# Mutations in a minibinder against a Planctomycetota HAD family hydrolase

The target was a HAD family hydrolase from a Planctomycetota bacterium.

Target sequence: MGAGYSYPRLVPSVMLPFMQALPAFVAVDWNGTVVSFFGEPAYSGALEVLEGWSQKGILICVVSHAYPSTIQRDVERVGLNAHEIHGVEDKEAALIELRLRQGTGLYLGDHPADYRAALAAELPFYQSCLEGQGAFPGRDGGFNDWRELPDLLGY

Starting binder sequence: MKPRMLLDLMSRLVDRVLRRPDEAVQYSFISLDEEDQAELKDYAEARGVEVTPDGRVRARAENRRRR

A model of the two together, with the target as the first chain:
């Protein structure tokens, strides 16, 4: 810098505030991600992490290949306070609609259909690998323990 | 049930069972009609998983140690 002008002192993370910005929503698959399968207990840490994000103002959106009544009942059984519950045949269309309506977001799922839907919606995708699943090529990341996920994502 | 939903359900159920082959999943019922239940049974049996009349779904095992 040849000129002696002064700026306010830059904090080290100014170039990276986007890594700590909260998304408007987190969309989450159900079977294999929040519960192992309909009727079963939630995975350890799932409700705690999702509720923590909700308390920070992040909308929690469940998206499942299921009839609306099926997924609504299971979300209620588990006790997750989701802001939106989508039982759909077409996850790609559902996630695209969510992104257009809600803005920045993230999708969490364990199945190749989840990854394809996230790709179509241009959403970051973290793969839930809670029972030893192998990593999909091209995923943005993965987690094998819900409680590690906030630190991995920065929120 | 719509084809994508049924296929996804069957795939995830079979995957869940095979991940923990010593545990049965009680597929407590929701609203699969008889045709869909038959398709689930065929899909599962082709992949080494059985659906019992009481709605349990578990890995097929000739010598399952839990009996």
């Amino acid at each position: 810098m040849g000129a002696g002008y002064s700026y306010p002192r830059l904090v080290p993370s100014v170039m990276l505030p986007f890594m700590q910005a909260l998304p408007a929503f987190v969309a989450v698959d159900w079977n294999g991600t929040v519960v192992s399968f309909f009727g079963e207990p939630a995975y350890s840490g799932a409700l705690e992490v999702l509720e923590g994000w909700s308390q920070k103002g992040i909308l929690i959106c469940v998206v499942s290949h299921a009839y609306p009544s099926t997924i609504q009942r299971d979300v209620e059984r588990v006790g997750l306070n989701a802001h939106e519950i989508h039982g759909v045949e077409d996850k790609e269309a559902a996630l695209i609609e969510l992104r257009l309506r809600q803005g920045t977001g993230l999708y969490l799922g364990d199945h190749p259909a989840d990854y394809r839907a996230a790709l179509a919606a241009e959403l970051p995708f973290y793969q839930s690998c809670l029972e030893g699943q192998g990593a999909f090529p091209g995923r943005d990341g993965g987690f094998n323990d819900w409680r590690e996920l906030p630190d991995l994502l920065g929120y | 049930m719509k084809p994508r939903m049924l296929l996804d359900l069957m795939s995830r159920l079979v995957d869940r069972v095979l991940r923990r082959p010593d545990e049965a999943v009680q597929y407590s019922f929701i609203s699969l009609d008889e045709e869909d239940q038959a398709e689930l049974k065929d899909y599962a049996e082709a992949r080494g998983v059985e659906v019992t009349p009481d709605g349990r779904v578990r890995a097929r095992a000739e010598n399952r140690r839990r009996r």

All structures and binding outcomes described here were predicted by computation, with no experimental measurement behind them.

## R12K + Q26D

Binder R12, in the first helix, formed salt bridges with target D29, D110 and D114 and a hydrogen bond to the N31 backbone. Binder loop residue Q26 had no steady contact. Introducing R12K + Q26D increased the predicted affinity, and this candidate became the current lead.

K12 kept those polar interactions, while D26 only grazed target F38. Elsewhere, binder F29 met target R73, and binder D8 lost its hydrogen bond to target H65. Lysine's compact charged group may have suited the acidic cluster, though neither mutation was tested alone.

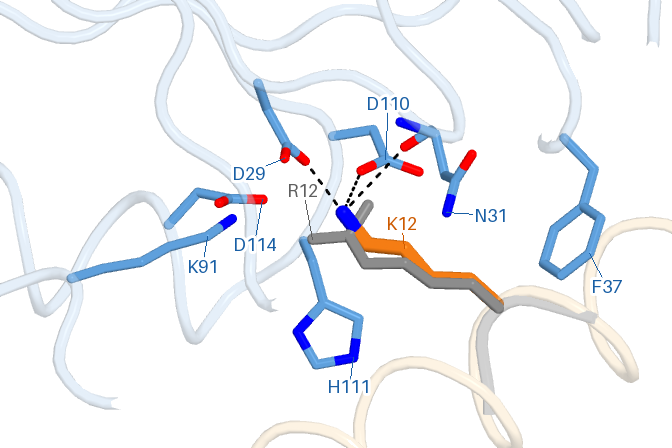
R12K, with the old side chain gray, the new one orange and target residues, including D29, N31, D110 and D114, blue. Dashes in these pictures mark polar contacts in a single prediction; a bond that most other predictions lack is treated as absent in the text.

## S11N + L13V

In the same helix, binder S11 brushed target H111, and binder L13 rested on target F37. The binder bearing S11N + L13V was predicted to stick far worse than the current lead.

N11 lay against H111 and V13 still reached F37, but binder R16 lost contact with target S36. These small shifts hardly explained the loss. Valine and asparagine are both poor helix formers and may have unsettled the helix.

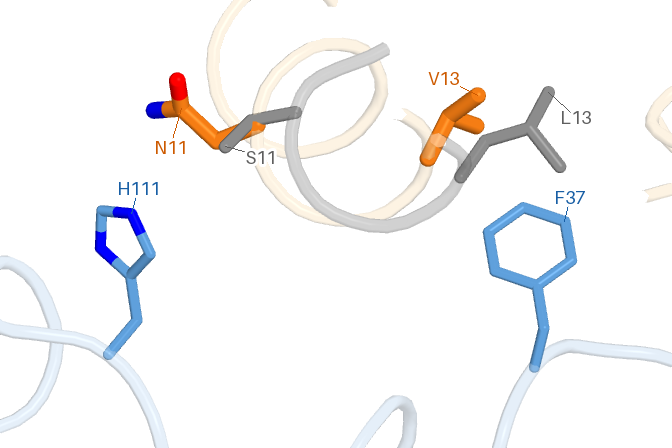
S11N and L13V with target F37 and H111.

## D8R + S31E

Binder helix residue D8 lay against target H65, whereas loop residue S31 had no lasting partner. With D8R + S31E, the modelled association seemed to improve, and both mutations were carried forward.

R8 touched target H111 as well as H65, despite approaching the positive R116. E31 stayed out of contact. Arginine's longer reach was a possible reason, but the gain could not be assigned to either mutation.

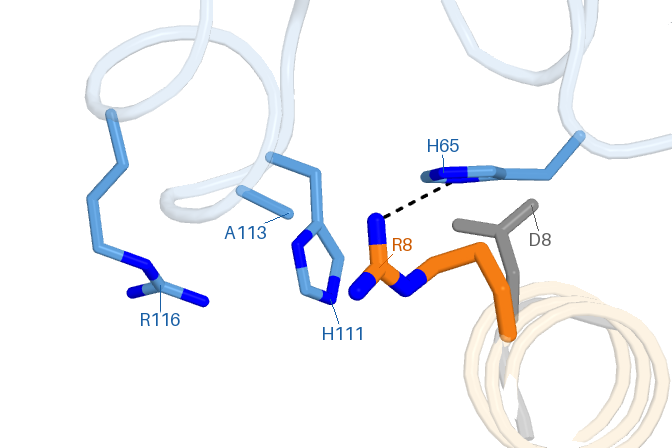
D8R with target H65, H111, A113 and R116.

## K2E + F29I

Binder K2, in the N-terminal loop, touched target E89. Binder loop residue F29 contacted target F38, T70, R73 and D74, with a backbone hydrogen bond to R73. When K2E + F29I was introduced, predicted binding stayed about level, and the current lead was retained.

E2 remained against E89 despite their like charges. I29 kept only F38 and the backbone bond, suggesting that the aromatic ring's wider coverage was dispensable.

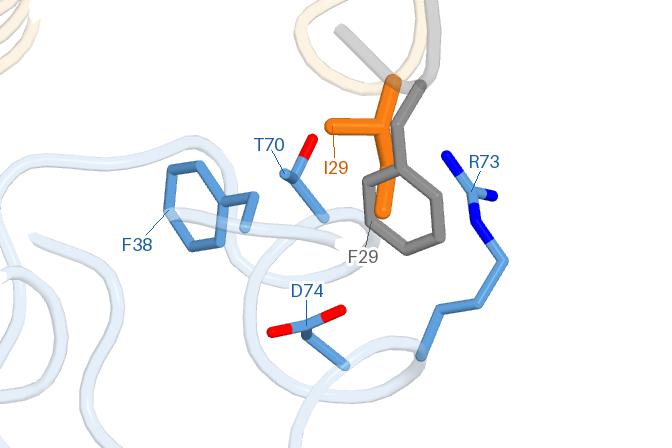
F29I with target F38, T70, R73 and D74.

## L9E + F29M

Binder helix residue L9 sat against target F37 and F38, and binder F29 spanned the patch from target F38 to R73. Introducing L9E + F29M sharply decreased the computed affinity.

E9 left both rings, hydrogen bonding to target N31 and touching H65, while M29 kept only the backbone bond. Since trimming position 29 had been tolerated before, the likelier cause was a carboxylate replacing leucine beside an aromatic surface.

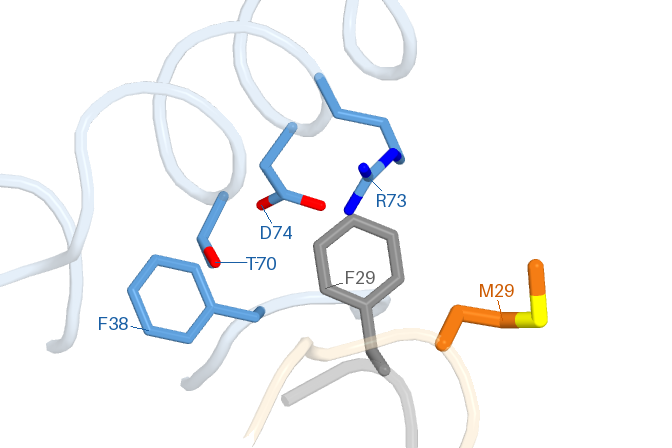
F29M with target F38, T70, R73 and D74.

## R8S + I30H

Binder R8 contacted target H65 and H111, and binder loop residue I30 leaned on target F37 and F38. The binder bearing R8S + I30H was predicted to stick about as well as the current lead, which it did not replace.

S8 hydrogen bonded to H65, and H30 made no steady contact. Binder Y27 came against F37, perhaps compensating for the lost isoleucine.

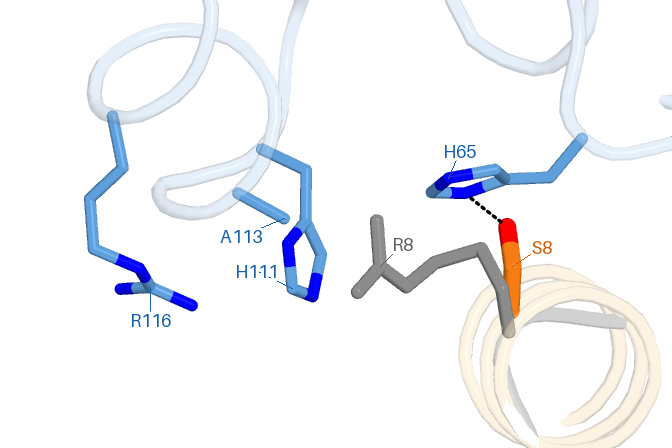
R8S with target H65, H111, A113 and R116.

## R8D + F29N

This candidate restored aspartate where binder R8 met target H65 and H111, and removed the binder's F29 ring from the surface around target R73. With R8D + F29N, the computed association seemed to hold, and the current lead stood.

D8 hydrogen bonded to H65, while N29 scarcely reached R73. Unless opposing effects cancelled, neither large side chain was essential.

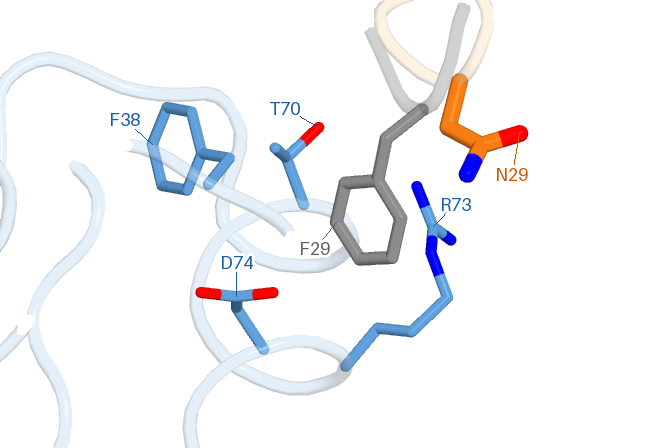
F29N with target F38, T70, R73 and D74.

## R8N

Binder R8, lying against target H65 and H111 and near R116, was next changed alone. R8N gave essentially steady predicted binding and was not adopted.

N8 gave up H111 but hydrogen bonded to H65 and removed the like-charge pairing with R116. A short neutral side chain apparently served as well as arginine.

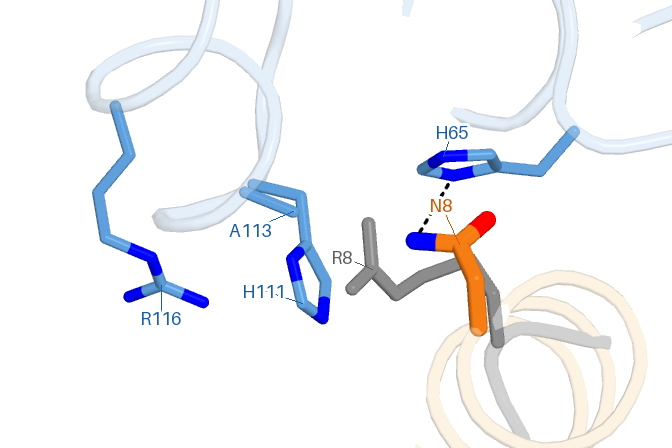
R8N with target H65, H111, A113 and R116.

## R19A + E31D

Binder R19, at the end of the first helix, formed a salt bridge with target E131, while binder E31 had no regular partner. Introducing R19A + E31D left the predicted affinity about unchanged, and neither mutation was kept.

A19 still touched E131, and D31 gained a salt bridge with target R73. Either the original ion pair mattered little or the new one offset its loss.

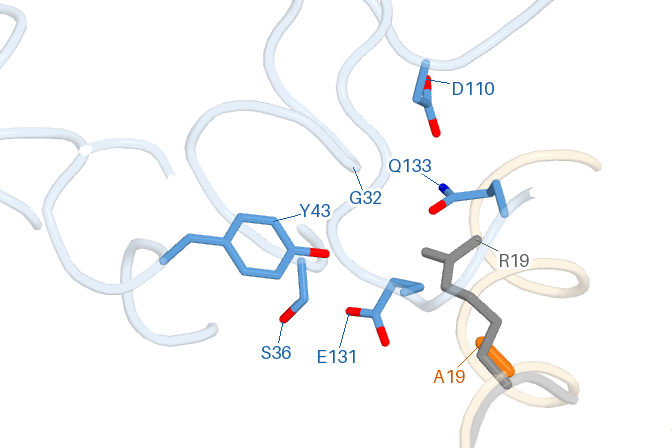
R19A with target residues including D110, E131 and Q133.

## R8E + K12L

Binder R8 rested on target H65 and H111, and binder K12 engaged the carboxylates of target D29, D110 and D114. The binder bearing R8E + K12L was expected to stick far worse than the current lead.

E8 retained only H65. L12 lost the salt bridges and the hydrogen bond, merely skimming target N31 and F37. Leaving the acidic cluster without its binder cation was probably costly, and the added glutamate may have compounded the loss.

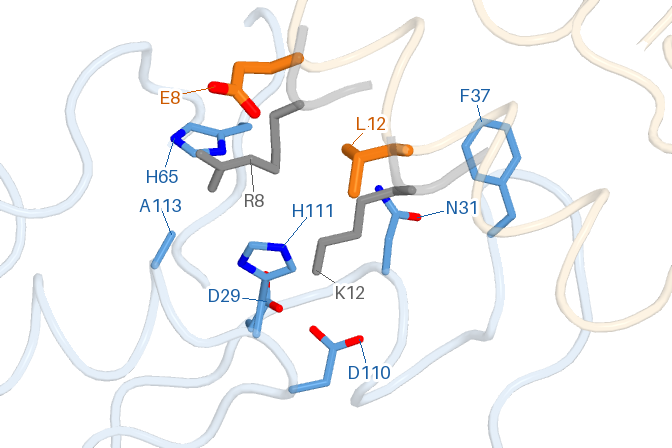
R8E and K12L with target residues including D29, N31, H65 and D110.

## M5K + F29Q

Binder helix residue M5 nestled against target A66, Y67, V88 and E89, while binder F29 covered target F38, T70, R73 and D74. With M5K + F29Q, the modelled association seemed to deteriorate greatly.

K5 kept methionine's neighbours and added a backbone hydrogen bond to E89, but binder M1 and K2 lost their respective contacts with Y67 and E89. Q29 made only glancing contacts. Given the tolerance for asparagine at 29, a charge in the partly hydrophobic site of M5 was the more plausible cause.

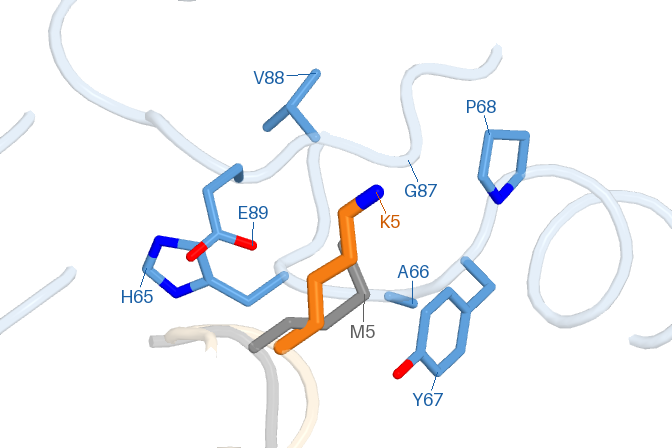
M5K with target residues including A66, Y67, V88 and E89.

## P3H + K12H

Binder P3, at the start of the helix, lightly touched target E89, and binder K12 bridged target D29, D110 and D114. When P3H + K12H was introduced, the prediction was much looser binding.

H3 had no stable contact, and H12 lay against target N31 and F37 without salt bridges. Histidine, shorter than lysine and mostly neutral, probably could not satisfy the aspartates, although losing the proline may also have mattered.

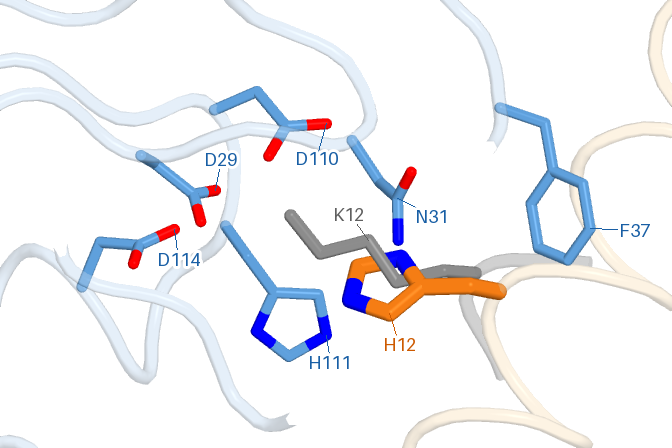
K12H with target residues including D29, N31, D110 and D114.

## R8E

Here glutamate alone replaced binder R8, the neighbour of target H65 and H111. Introducing R8E decreased the predicted affinity.

E8 hydrogen bonded to H65 and formed a salt bridge with target K91, but it also approached target D29 and D114. Because aspartate had been tolerated here, the likely problem was glutamate's extra length, which carried negative charge toward the acidic cluster.

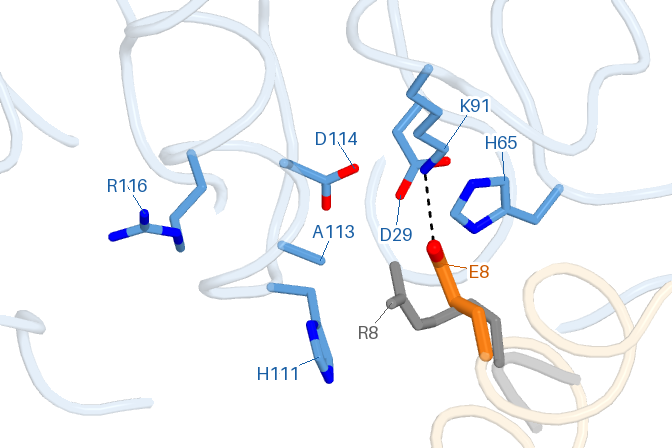
R8E with target residues including D29, H65, K91 and D114.

## K2P

Binder K2, just ahead of the first helix, touched target E89 without forming a salt bridge. The binder bearing K2P was predicted to stick better than the current lead and took its place.

P2 kept E89 and added target Y67. Proline often fits well against aromatic rings, and its restricted backbone may also have steadied the N-terminus.

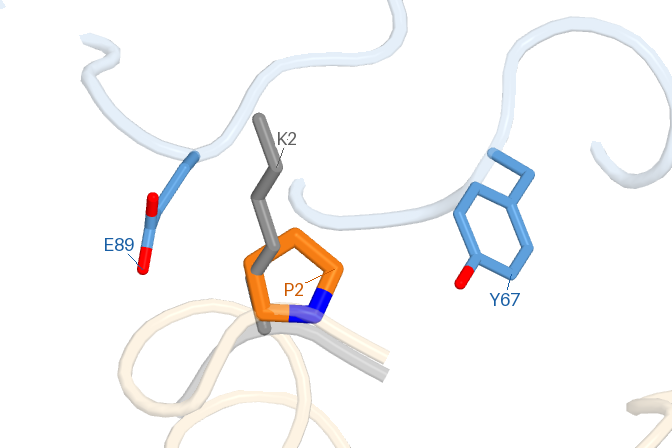
K2P with target Y67 and E89.

## R16Y + F29I

Binder helix residue R16 lay along target S36 and F37 and formed a salt bridge with E40. Binder F29 contacted target F38, G39, T70, R73 and D74. With R16Y + F29I, the computed association seemed to weaken severely.

Y16 kept S36 and F37 but lost the salt bridge, while I29 retained F38, D74 and the backbone bond. Binder L9 also left F37, and binder R19 lost its salt bridge with target E131. As F29I had been tolerated in another pairing, the bulky, uncharged tyrosine was the likelier cause.

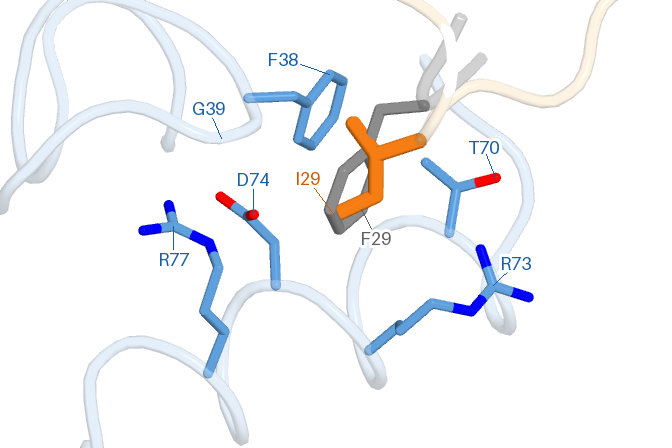
F29I with target F38, G39, T70, R73, D74 and R77.

## L13F + R19G

Binder L13 rested on target F37, and binder R19 paired with target E131. When L13F + R19G was introduced, modelled binding became far looser.

F13 still met F37, but G19 made no steady contact. Binder K12 lost target H111 and its salt bridge with D114. Alanine had been tolerated at 19 alongside E31D, so the missing arginine seemed an incomplete explanation. Glycine may have loosened the helix, or the larger ring may have displaced it.

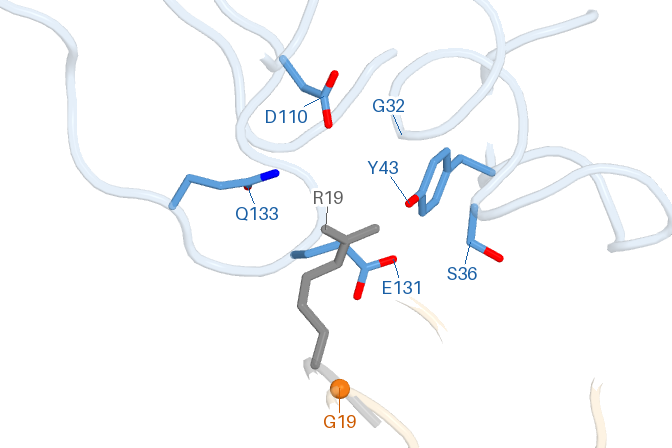
R19G with target residues including D110, E131 and Q133.

## K2P + D8R + R12K + Q26D + S31E

The best design overall was the K2P candidate, which also carried R12K + Q26D and D8R + S31E. It was predicted to bind far better than the starting design, with a confidently modelled interface.

Final binder sequence: MPPRMLLRLMSKLVDRVLRRPDEAVDYSFIELDEEDQAELKDYAEARGVEVTPDGRVRARAENRRRR

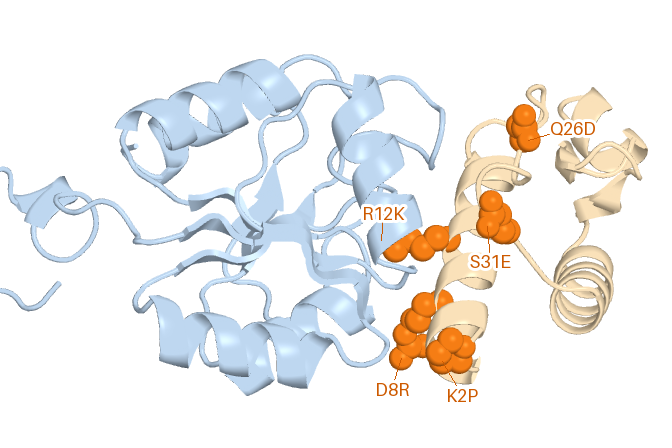
The final complex, with the target pale blue, the binder pale orange and side chains that differ from the start as orange spheres.

The predictions favored an interface carried by the binder's first helix. At its centre was a cation at position 12, lysine in the best design, facing target D29, D110 and D114. Around it, they favored methionine at 5 against target Y67 and V88, leucines at 9 and 13 on the target's F37 and F38 patch, and arginine at 16 reaching target E40. These preferences were inferred from paired mutations, whereas the benefit of proline at 2, beside target Y67, was seen in isolation.

Binder position 8 accepted arginine or short polar residues, and loop positions 29 to 31 appeared permissive. The predictions argued against glutamate at 8, uncharged residues at 12 or 16, charges at the hydrophobic positions 5 and 9, and combinations that resized L13 while adding a poor helix former nearby.